# Reading a nanobody interface with an Imm10 immunity protein

The target, an Imm10 family immunity protein from the Telluria group, or possibly one domain of it: MNEELVANKVSFEEDDAMAVFAFCADEGQSAKYLMLQYPLQTDEQDRRLGLDGLYIERDDQTFGCYRGVESIRRIADRIEIDLNAEGKRRLKVGRMVIVPVHWGSVIDQGLTRLAELSDGEYNVQFQ

The starting nanobody (VHH): QVQLVESGGGVVQPGRSLRLSCAASGFLSIILITGWYRQAPGKQRELVARIITIFDGTNYADSVKGRFTISRDNSKNTMYLQMNSLKPEDTAVYYCAALGYSLTIKLRLYWGQGTQVTVSS

Computed backbone of the complex, before any changes:
């Protein structure tokens, strides 16, 4: 099952602790979102616990997990995020489809950074 | 050490107001999402209101729209829930929650201890 987010807001932010790439469909008091976060400060215990990979969350803190993303594809006017088995179980969808209202440089910055941070966990593909 | 401390709960009559506060400490990075949840006896914990901080986007449960207002004060790391026109069905334990990063537990959803709100006729 696909879940679509028509995103009228996008953000990419990074500090010493983490990189955050997020999309929001903000329609007043009923915002929906997709958030991707990558921790930049991890140790061996984090790695053992699986807290050292890409975090994804949609709409509610209960729909999130680490290491749930299989691929992120930029396709013309949208971004398709395919989830692996764990991601599908935790987010209750098979794929997230992001349709940005405005396609700005922030989107390319976020995609590029996530590609750099991947160590084989997920694929970022540009078309 | 991450702490979320709620205050402002109490017993009030229907139609009255309460203001809940949540003081947050111990986070090392931006707080990504902050909000209020509630749990009534025999029910599951449910979202009441939240702020998606990087967008200043808000969500409210349908049952509280127009009556409750969530806000925050970045200089004090404090979040508020103004609850107006309270109804008996608002009776619950209210929990502050934040998605953030700490040295010891890293990025996760952190919870406060809860504060009781009782609206009795």
């Amino acid at each position: 099952m696909n879940e679509e987010l028509v995103a009228n807001k996008v953000s990419f932010e990074e500090d010493d602790a983490m990189a955050v790439f997020a999309f929001c469909a903000d329609e007043g008091q009923s915002a929906k979102y997709l958030m991707l976060q990558y921790p930049l400060q991890t140790d061996e215990q984090d790695r053992r616990l699986g807290l050292d990979g890409l975090y994804i969350e949609r709409d509610d803190q209960t729909f999130g997990c680490y290491r749930g993303v299989e691929s992120i594809r930029r396709i013309a006017d949208r971004i398709e995020i395919d989830l692996n088995a764990e991601g599908k179980r935790r987010l209750k969808v098979g794929r997230m489809v992001i349709v940005p209202v405005h396609w700005g440089s922030v989107i390319d910055q976020g995609l590029t950074r996530l590609a750099e941070l991947s160590d084989g966990e997920y694929n970022v593909q540009f078309q | 050490q991450v702490q979320l401390v709620e205050s402002g709960g109490g017993v009030v009559q229907p139609g009255r107001s309460l203001r809940l506060s949540c003081a947050a400490s111990g986070f090392l990075s931006i707080i990504l999402i902050t909000g209020w949840y509630r749990q009534a006896p025999g029910k599951q914990r449910e979202l009441v209101a939240r702020i998606i901080t990087i967008f200043d986007g808000t969500n409210y449960a349908d049952s509280v729209k127009g009556r409750f207002t969530i806000s925050r004060d970045n200089s004090k790391n404090t979040m508020y829930l103004q609850m107006n026109s309270l109804k008996p069905e608002d009776t619950a334990v209210y929990y502050c929650a934040a998605l953030g990063y700490s040295l010891t537990i890293k990025l996760r959803l952190y919870w406060g201890q809860g504060t009781q709100v009782t609206v009795s006729s």

The site lay mostly on the target's strands, where hydrophobic side chains such as Met18, Val20, Tyr33 and Met35 sat among acidic ones such as Glu13, Asp15 and Glu57. Adjoining target loops supplied Ala17, Leu51 and Gln61, and all three of the nanobody's binding loops, CDR1, CDR2 and CDR3, took part.

Each design was compared with the parent sequence, meaning the best design up to that point. Every structure here, and every gain, loss or tie, is a computational estimate rather than a measurement. Numbering is sequential along each chain and follows no antibody scheme.

## The binding loops against the target's strands

The first design combined S29I and Y101T. In the binder, Ser29 had hydrogen-bonded to target Asp15, while Tyr101 had rested against target Ala17 and Met18 and bonded to the backbone of Gln41. Predicted affinity was lowered. The variant could not be placed reliably on the target, so neither substitution could be singled out.

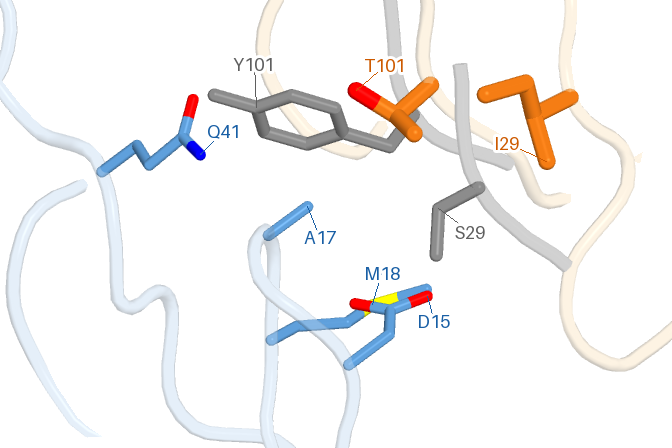
Y101T and S29I laid onto the parent's pose near target Asp15, Ala17, Met18 and Gln41, with old side chains gray, new ones orange and target residues blue. Each close-up shows one of several predicted models, with close polar atoms joined by dashes; a bond that most other predictions lack is treated as absent in the text.

G57V changed a CDR2 glycine that had only grazed target Asp26. With it included, the binder was expected to outbind the parent sequence. Val57 lay against target Lys9, Cys24 and Asp26, probably covering surface that glycine had left bare, although contacts also shifted elsewhere. G57V was carried forward.

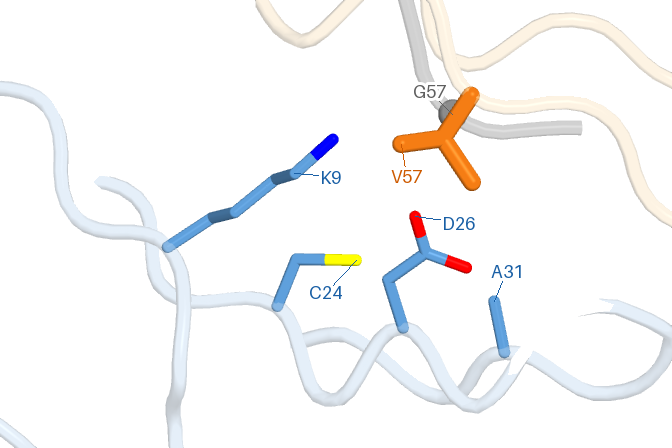
G57V beside target Lys9, Cys24, Asp26 and Ala31.

L103S and L109Q replaced CDR3 leucines, the first lying on target Asp16 and Ala17 and the second on Gln61. Together they did not appreciably alter the modelled association, and neither was kept. Ser103 only brushed the target, while Gln109 stayed against target Gln61. A tie between parent and double variant can mean either small effects or opposing ones.

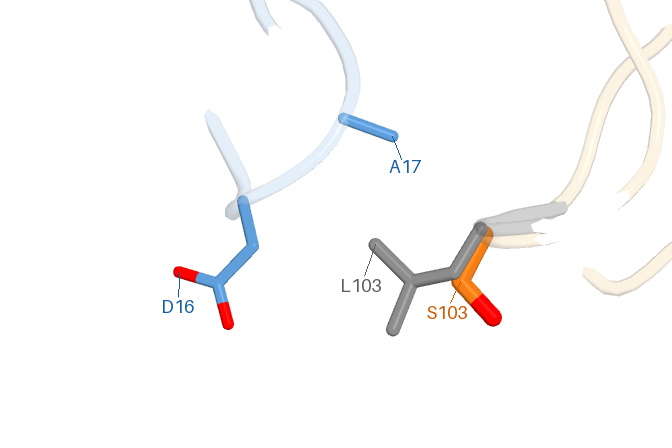
L103S beside target Asp16 and Ala17.

R50Q and I52T altered CDR2 residues that had both leaned on target Tyr33, with Arg50 also hydrogen-bonding to the target backbone at Ala31 and Asp59. What this pair did to predicted binding was reduce it greatly. No dependable pose emerged. Shortening both side chains may have removed support around target Tyr33, but their shares could not be separated.

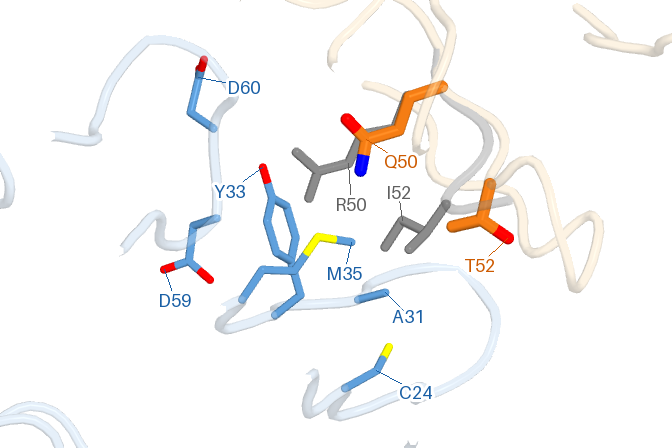
R50Q and I52T laid onto the parent's pose near target Ala31, Tyr33, Met35 and Asp59.

## CDR1, CDR3 and the acidic residues around them

Next came I30R and K106P. The binder's Ile30 had skimmed target Asp15, and its Lys106 had formed a salt bridge with target Asp46 and a hydrogen bond to the backbone of Gln41. The prediction was enhanced binding, and both were carried forward. Arg30 formed a salt bridge with target Glu13, and Pro106 settled against target Leu51. Either the new charge pair or a stiffer, more hydrophobic CDR3 could have outweighed the lost lysine contacts.

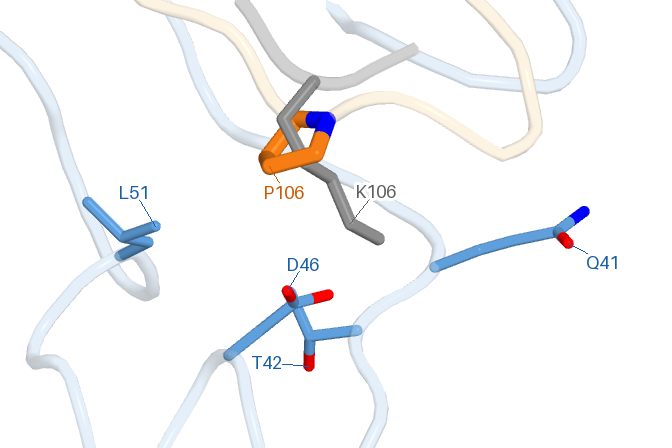
K106P among target Gln41, Thr42, Asp46 and Leu51.

Consider Y101V, at a binder tyrosine that by now hydrogen-bonded to target Asp15 and lay across Asp15, Ala17 and Met18. Computed affinity was lowered relative to the parent sequence. Val101 reached only target Met18, suggesting that a short, branched side chain could not stand in for the ring and its hydroxyl.

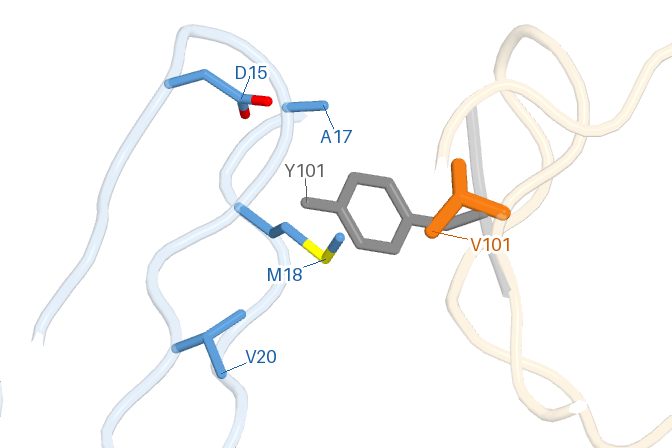
Y101V beside target Asp15, Ala17, Met18 and Val20.

S102P and L103I followed in CDR3, where Ser102 had lightly touched target Ala17 and Leu103 had covered target Asp16, Ala17 and Gln41. With both included, the binder was predicted to fall far short of the parent sequence. Neither new residue held a steady contact, and the binder's Tyr101 lost its bond to target Asp15. Proline and isoleucine both restrict the backbone, so either may have reshaped this stretch.

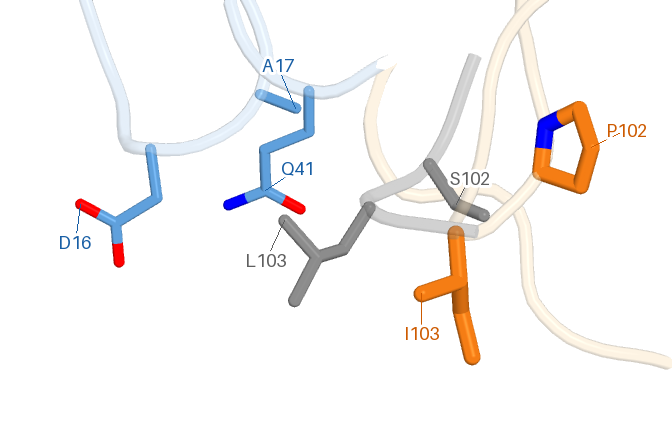
L103I and S102P near target Asp16, Ala17 and Gln41.

## Around target Gln61 and Val20

L109Q was then tried alone, on a binder leucine resting against target Gln61 and Thr62. It greatly strengthened the modelled association and joined the parent sequence. Gln109 hydrogen-bonded to target Glu57 and to both the side chain and backbone of Gln61, apparently satisfying polar groups that leucine could not. In the earlier tie, L103S may have masked this benefit, though the parent had also changed since then.

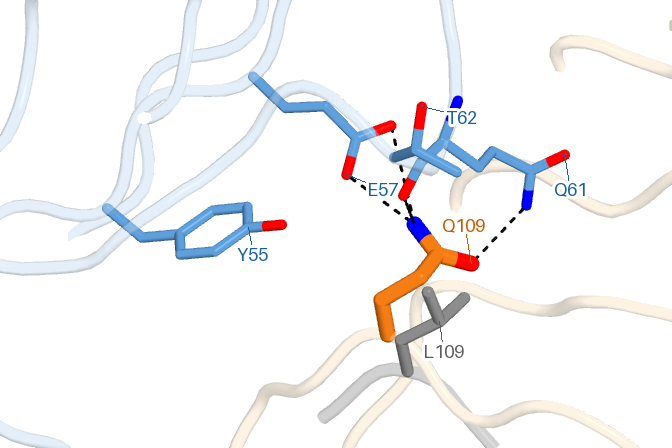
L109Q among target Tyr55, Glu57, Gln61 and Thr62.

A98Y and L99T sat at the start of CDR3, where Ala98 had grazed target Gln61 and Leu99 had leaned on target Tyr55. Their effect on predicted binding was to reduce it. Tyr98 added no real contact despite its bulk, and Thr99 traded target Tyr55 for a hydrogen bond to Gln61. That bond may have been too little to pay for lost packing or an awkwardly large neighbor.

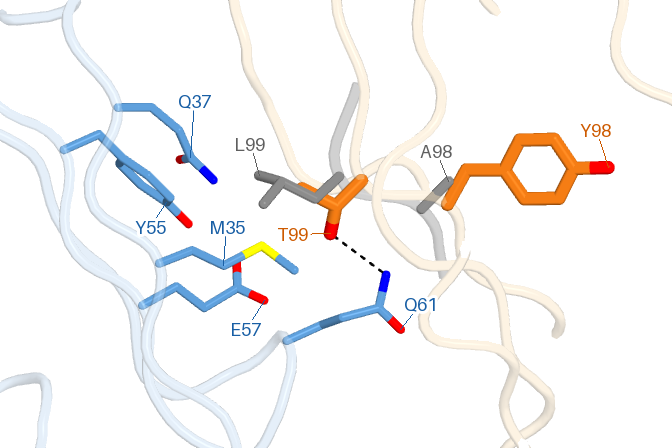
L99T and A98Y near target Tyr55, Glu57 and Gln61.

Another design paired L32Y with N59Q. The binder's Leu32 had nestled against target Val20 and Gln37, and its Asn59 against target Ala31. The predicted call was much weaker binding. Tyr32 kept those partners and added target Met35, while Gln59 scarcely reached Ala31, and the binder's Tyr37 and Arg50 lost bonds to the target backbone. The larger side chains may have unsettled the fit, though the local contacts did not explain so large a drop.

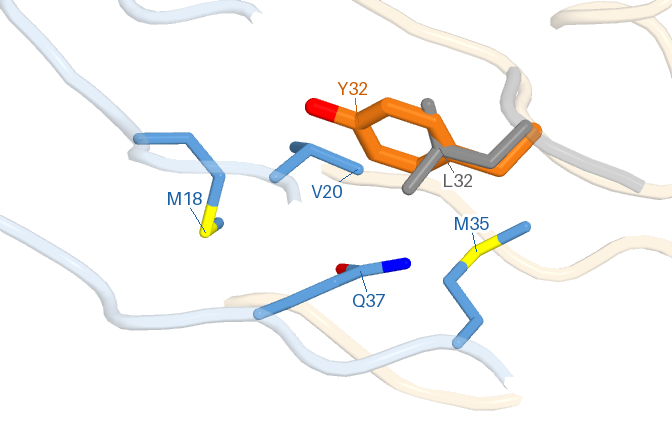
L32Y among target Met18, Val20, Met35 and Gln37.

Take A98S with Q109W. The binder's Ala98 had been at the fringe of target Gln61, while Gln109 held its hydrogen bonds to target Glu57 and Gln61. Predicted affinity was raised, and both were carried forward. Trp109 kept a bond to target Glu57 and lay against Glu57 and Gln61, whereas Ser98 made no lasting contact. Tryptophan's combination of a broad ring and a hydrogen-bond donor was the likelier cause, although it was not tested alone.

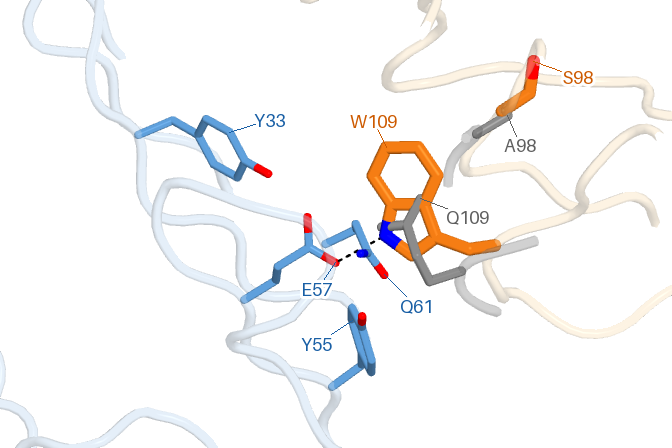
Q109W and A98S near target Tyr33, Tyr55, Glu57 and Gln61.

L99F enlarged a binder leucine that now only skimmed target Met35, Tyr55 and Glu57. With it, the binder was expected to track the parent sequence closely, so leucine stayed. Phe99 did reach target Tyr55, but the extra contact brought no evident benefit.

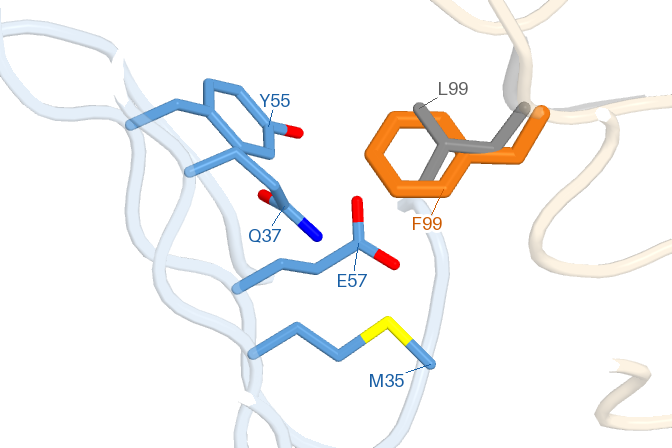
L99F near target Met35, Gln37, Tyr55 and Glu57.

## The CDR2 face and the flanks of CDR3

R30S and F55M changed the binder arginine paired with target Glu13 and the CDR2 phenylalanine spanning target Lys9 to Ser11 and Ala22 to Cys24. The pair weakened the computed association. Ser30 lost the salt bridge and merely brushed target Asp15. Met55 retained all the ring's partners and added a backbone bond to target Lys9. The missing charge was a plausible cause, but flexible methionine may also have fitted less well than a flat ring.

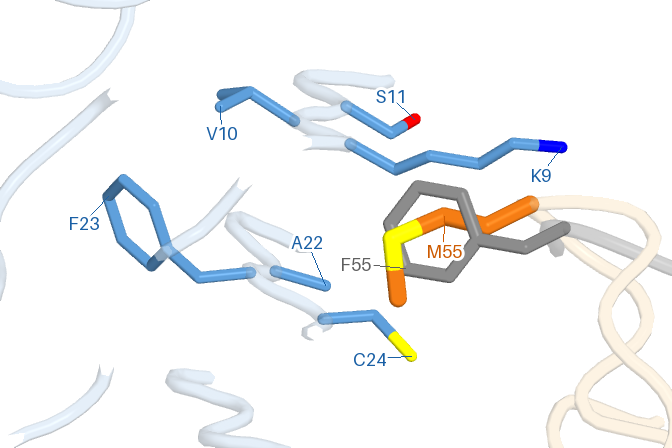
F55M over target Lys9 to Ser11 and Ala22 to Cys24.

T104D and W109Q came together in CDR3. Thr104 had made no stable contact, while Trp109 had engaged target Glu57 and Gln61. What they did to predicted binding was cut it sharply. Asp104 stayed clear of the target, Gln109 held target Gln61 but missed Glu57, and the binder's Trp111 also let go of Gln61. Since glutamine had served well at 109 before, the added negative charge facing an acidic target may have contributed too.

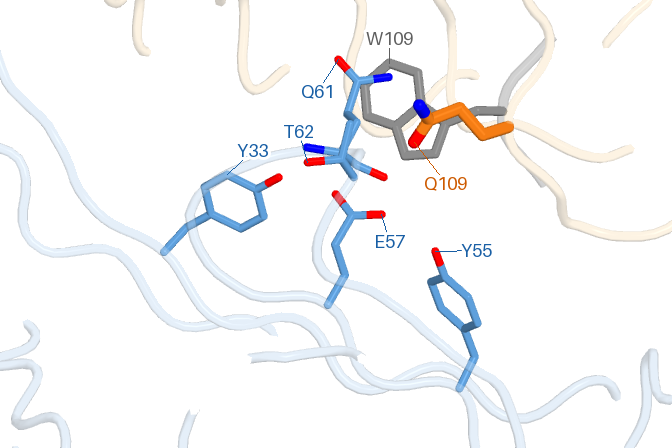
W109Q near target Tyr55, Glu57, Gln61 and Thr62.

Then came I52L and N59S, at CDR2 residues resting on target Tyr33 and Ala31, respectively. The prediction was essentially unchanged binding, and the parent sequence stood. Leu52 kept target Tyr33 and added Cys24, while Ser59 hydrogen-bonded to the target backbone at Ala31. These modest swaps seemed to preserve what each position supplied.

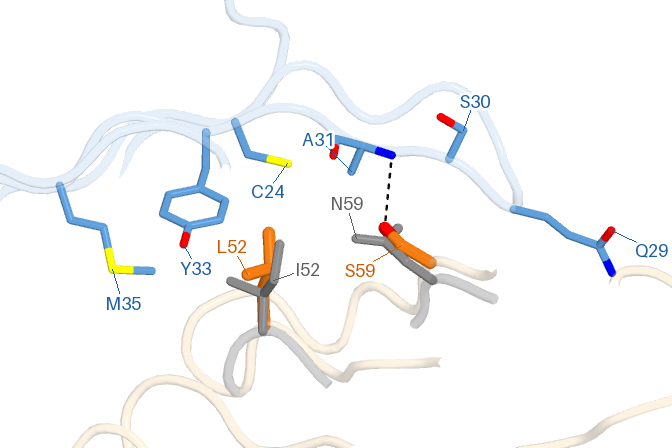
I52L and N59S near target Cys24, Ala31 and Tyr33.

Consider F55A with R108S. The binder's Phe55 had spread over the strands bearing target Lys9 and Cys24, while its Arg108 had just reached target Leu51. Modelled affinity was lowered. Ala55 retained only target Cys24, and Ser108 had no steady partner. Losing the ring's broad coverage was the simplest reading, although the binder's Pro106 and Leu107, next to the other substitution, also lost contacts.

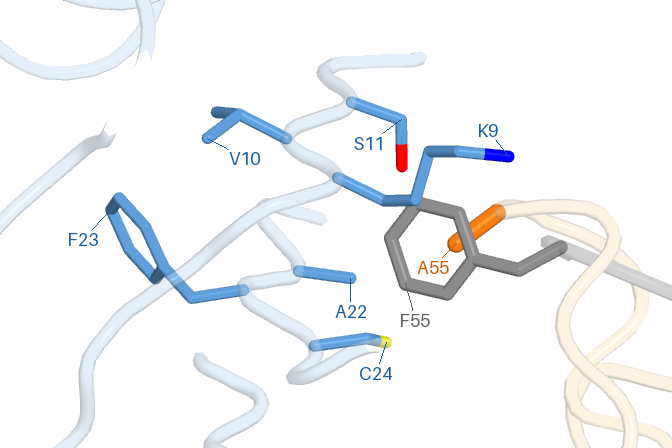
F55A over target Lys9 to Ser11 and Ala22 to Cys24.

N59S returned alongside R108I, with the binder's Asn59 again starting on target Ala31 and Arg108 at the edge of target Leu51. Carrying both, the binder was predicted to stay level with the parent sequence, and neither was kept. Ser59 moved onto target Ser30 and Ile108 met Leu51, which suggested some latitude at both positions.

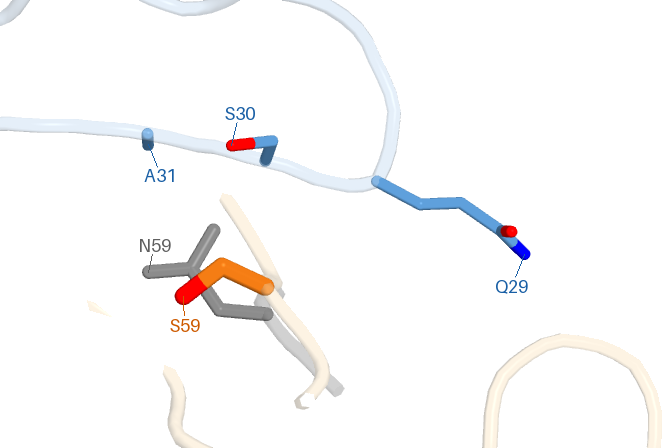
N59S beside target Gln29, Ser30 and Ala31.

L103G and W109E replaced the CDR3 leucine on target Asp16, Ala17 and Gln41 and the tryptophan on target Glu57 and Gln61. They greatly weakened the predicted association. Gly103 kept only a faint touch on target Ala17. Glu109 still met target Gln61 but placed its negative charge close to Glu57. Lost packing and charge repulsion could each have contributed.

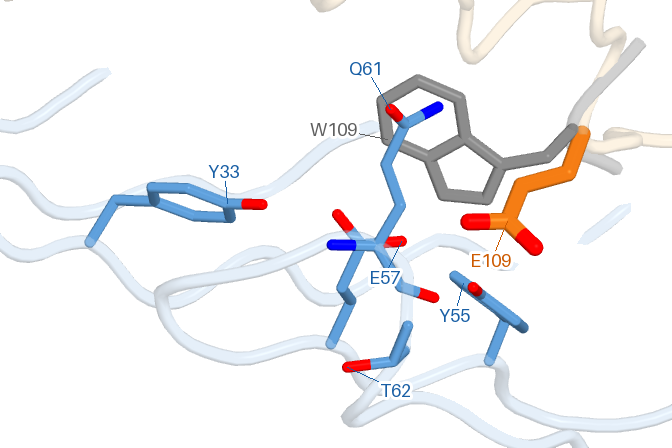
W109E near target Tyr55, Glu57, Gln61 and Thr62.

## The whole interface

The best design overall was the one produced by A98S and Q109W, which differed from the start by I30R, G57V, A98S, K106P and L109W. It was predicted to bind far better than the starting nanobody, with a confidently modelled interface.

Its sequence: QVQLVESGGGVVQPGRSLRLSCAASGFLSRILITGWYRQAPGKQRELVARIITIFDVTNYADSVKGRFTISRDNSKNTMYLQMNSLKPEDTAVYYCASLGYSLTIPLRWYWGQGTQVTVSS

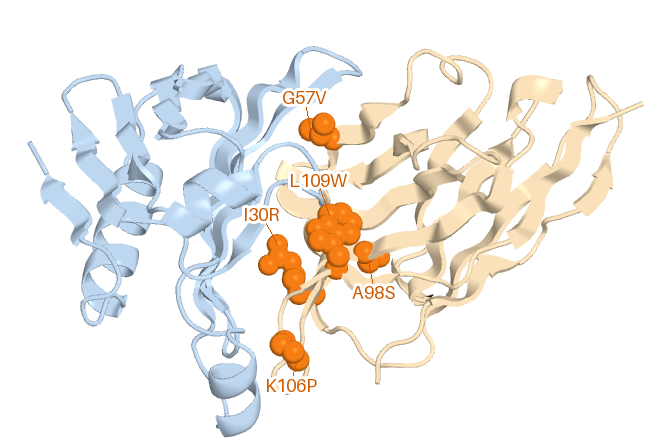
The final complex, with the target pale blue, the binder pale orange and the side chains that differ from the start shown as orange spheres.

The predictions favored a binder that covered the target's strands with hydrophobic side chains and offered hydrogen-bond donors or positive charge to its acids. Single substitutions gave the clearest evidence: valine over glycine at binder position 57, tyrosine over valine at 101, and an uncharged donor over leucine at 109, facing target Glu57 and Gln61. Glutamine filled that last role, and tryptophan ranked higher still when accompanied by Ser98.

Paired substitutions pointed less directly to a binder with Arg30 opposite target Glu13, Pro106 against target Leu51, a broad ring at 55, leucine at 103, and Arg50 with an aliphatic residue at 52 around target Tyr33. Binder positions 59, 99 and 108 tolerated some changes. The predictions disfavored designs that shrank Phe55 or Tyr101, enlarged positions 32 and 59 together, combined proline at 102 with isoleucine at 103, or brought acidic side chains into CDR3, especially beside target Glu57.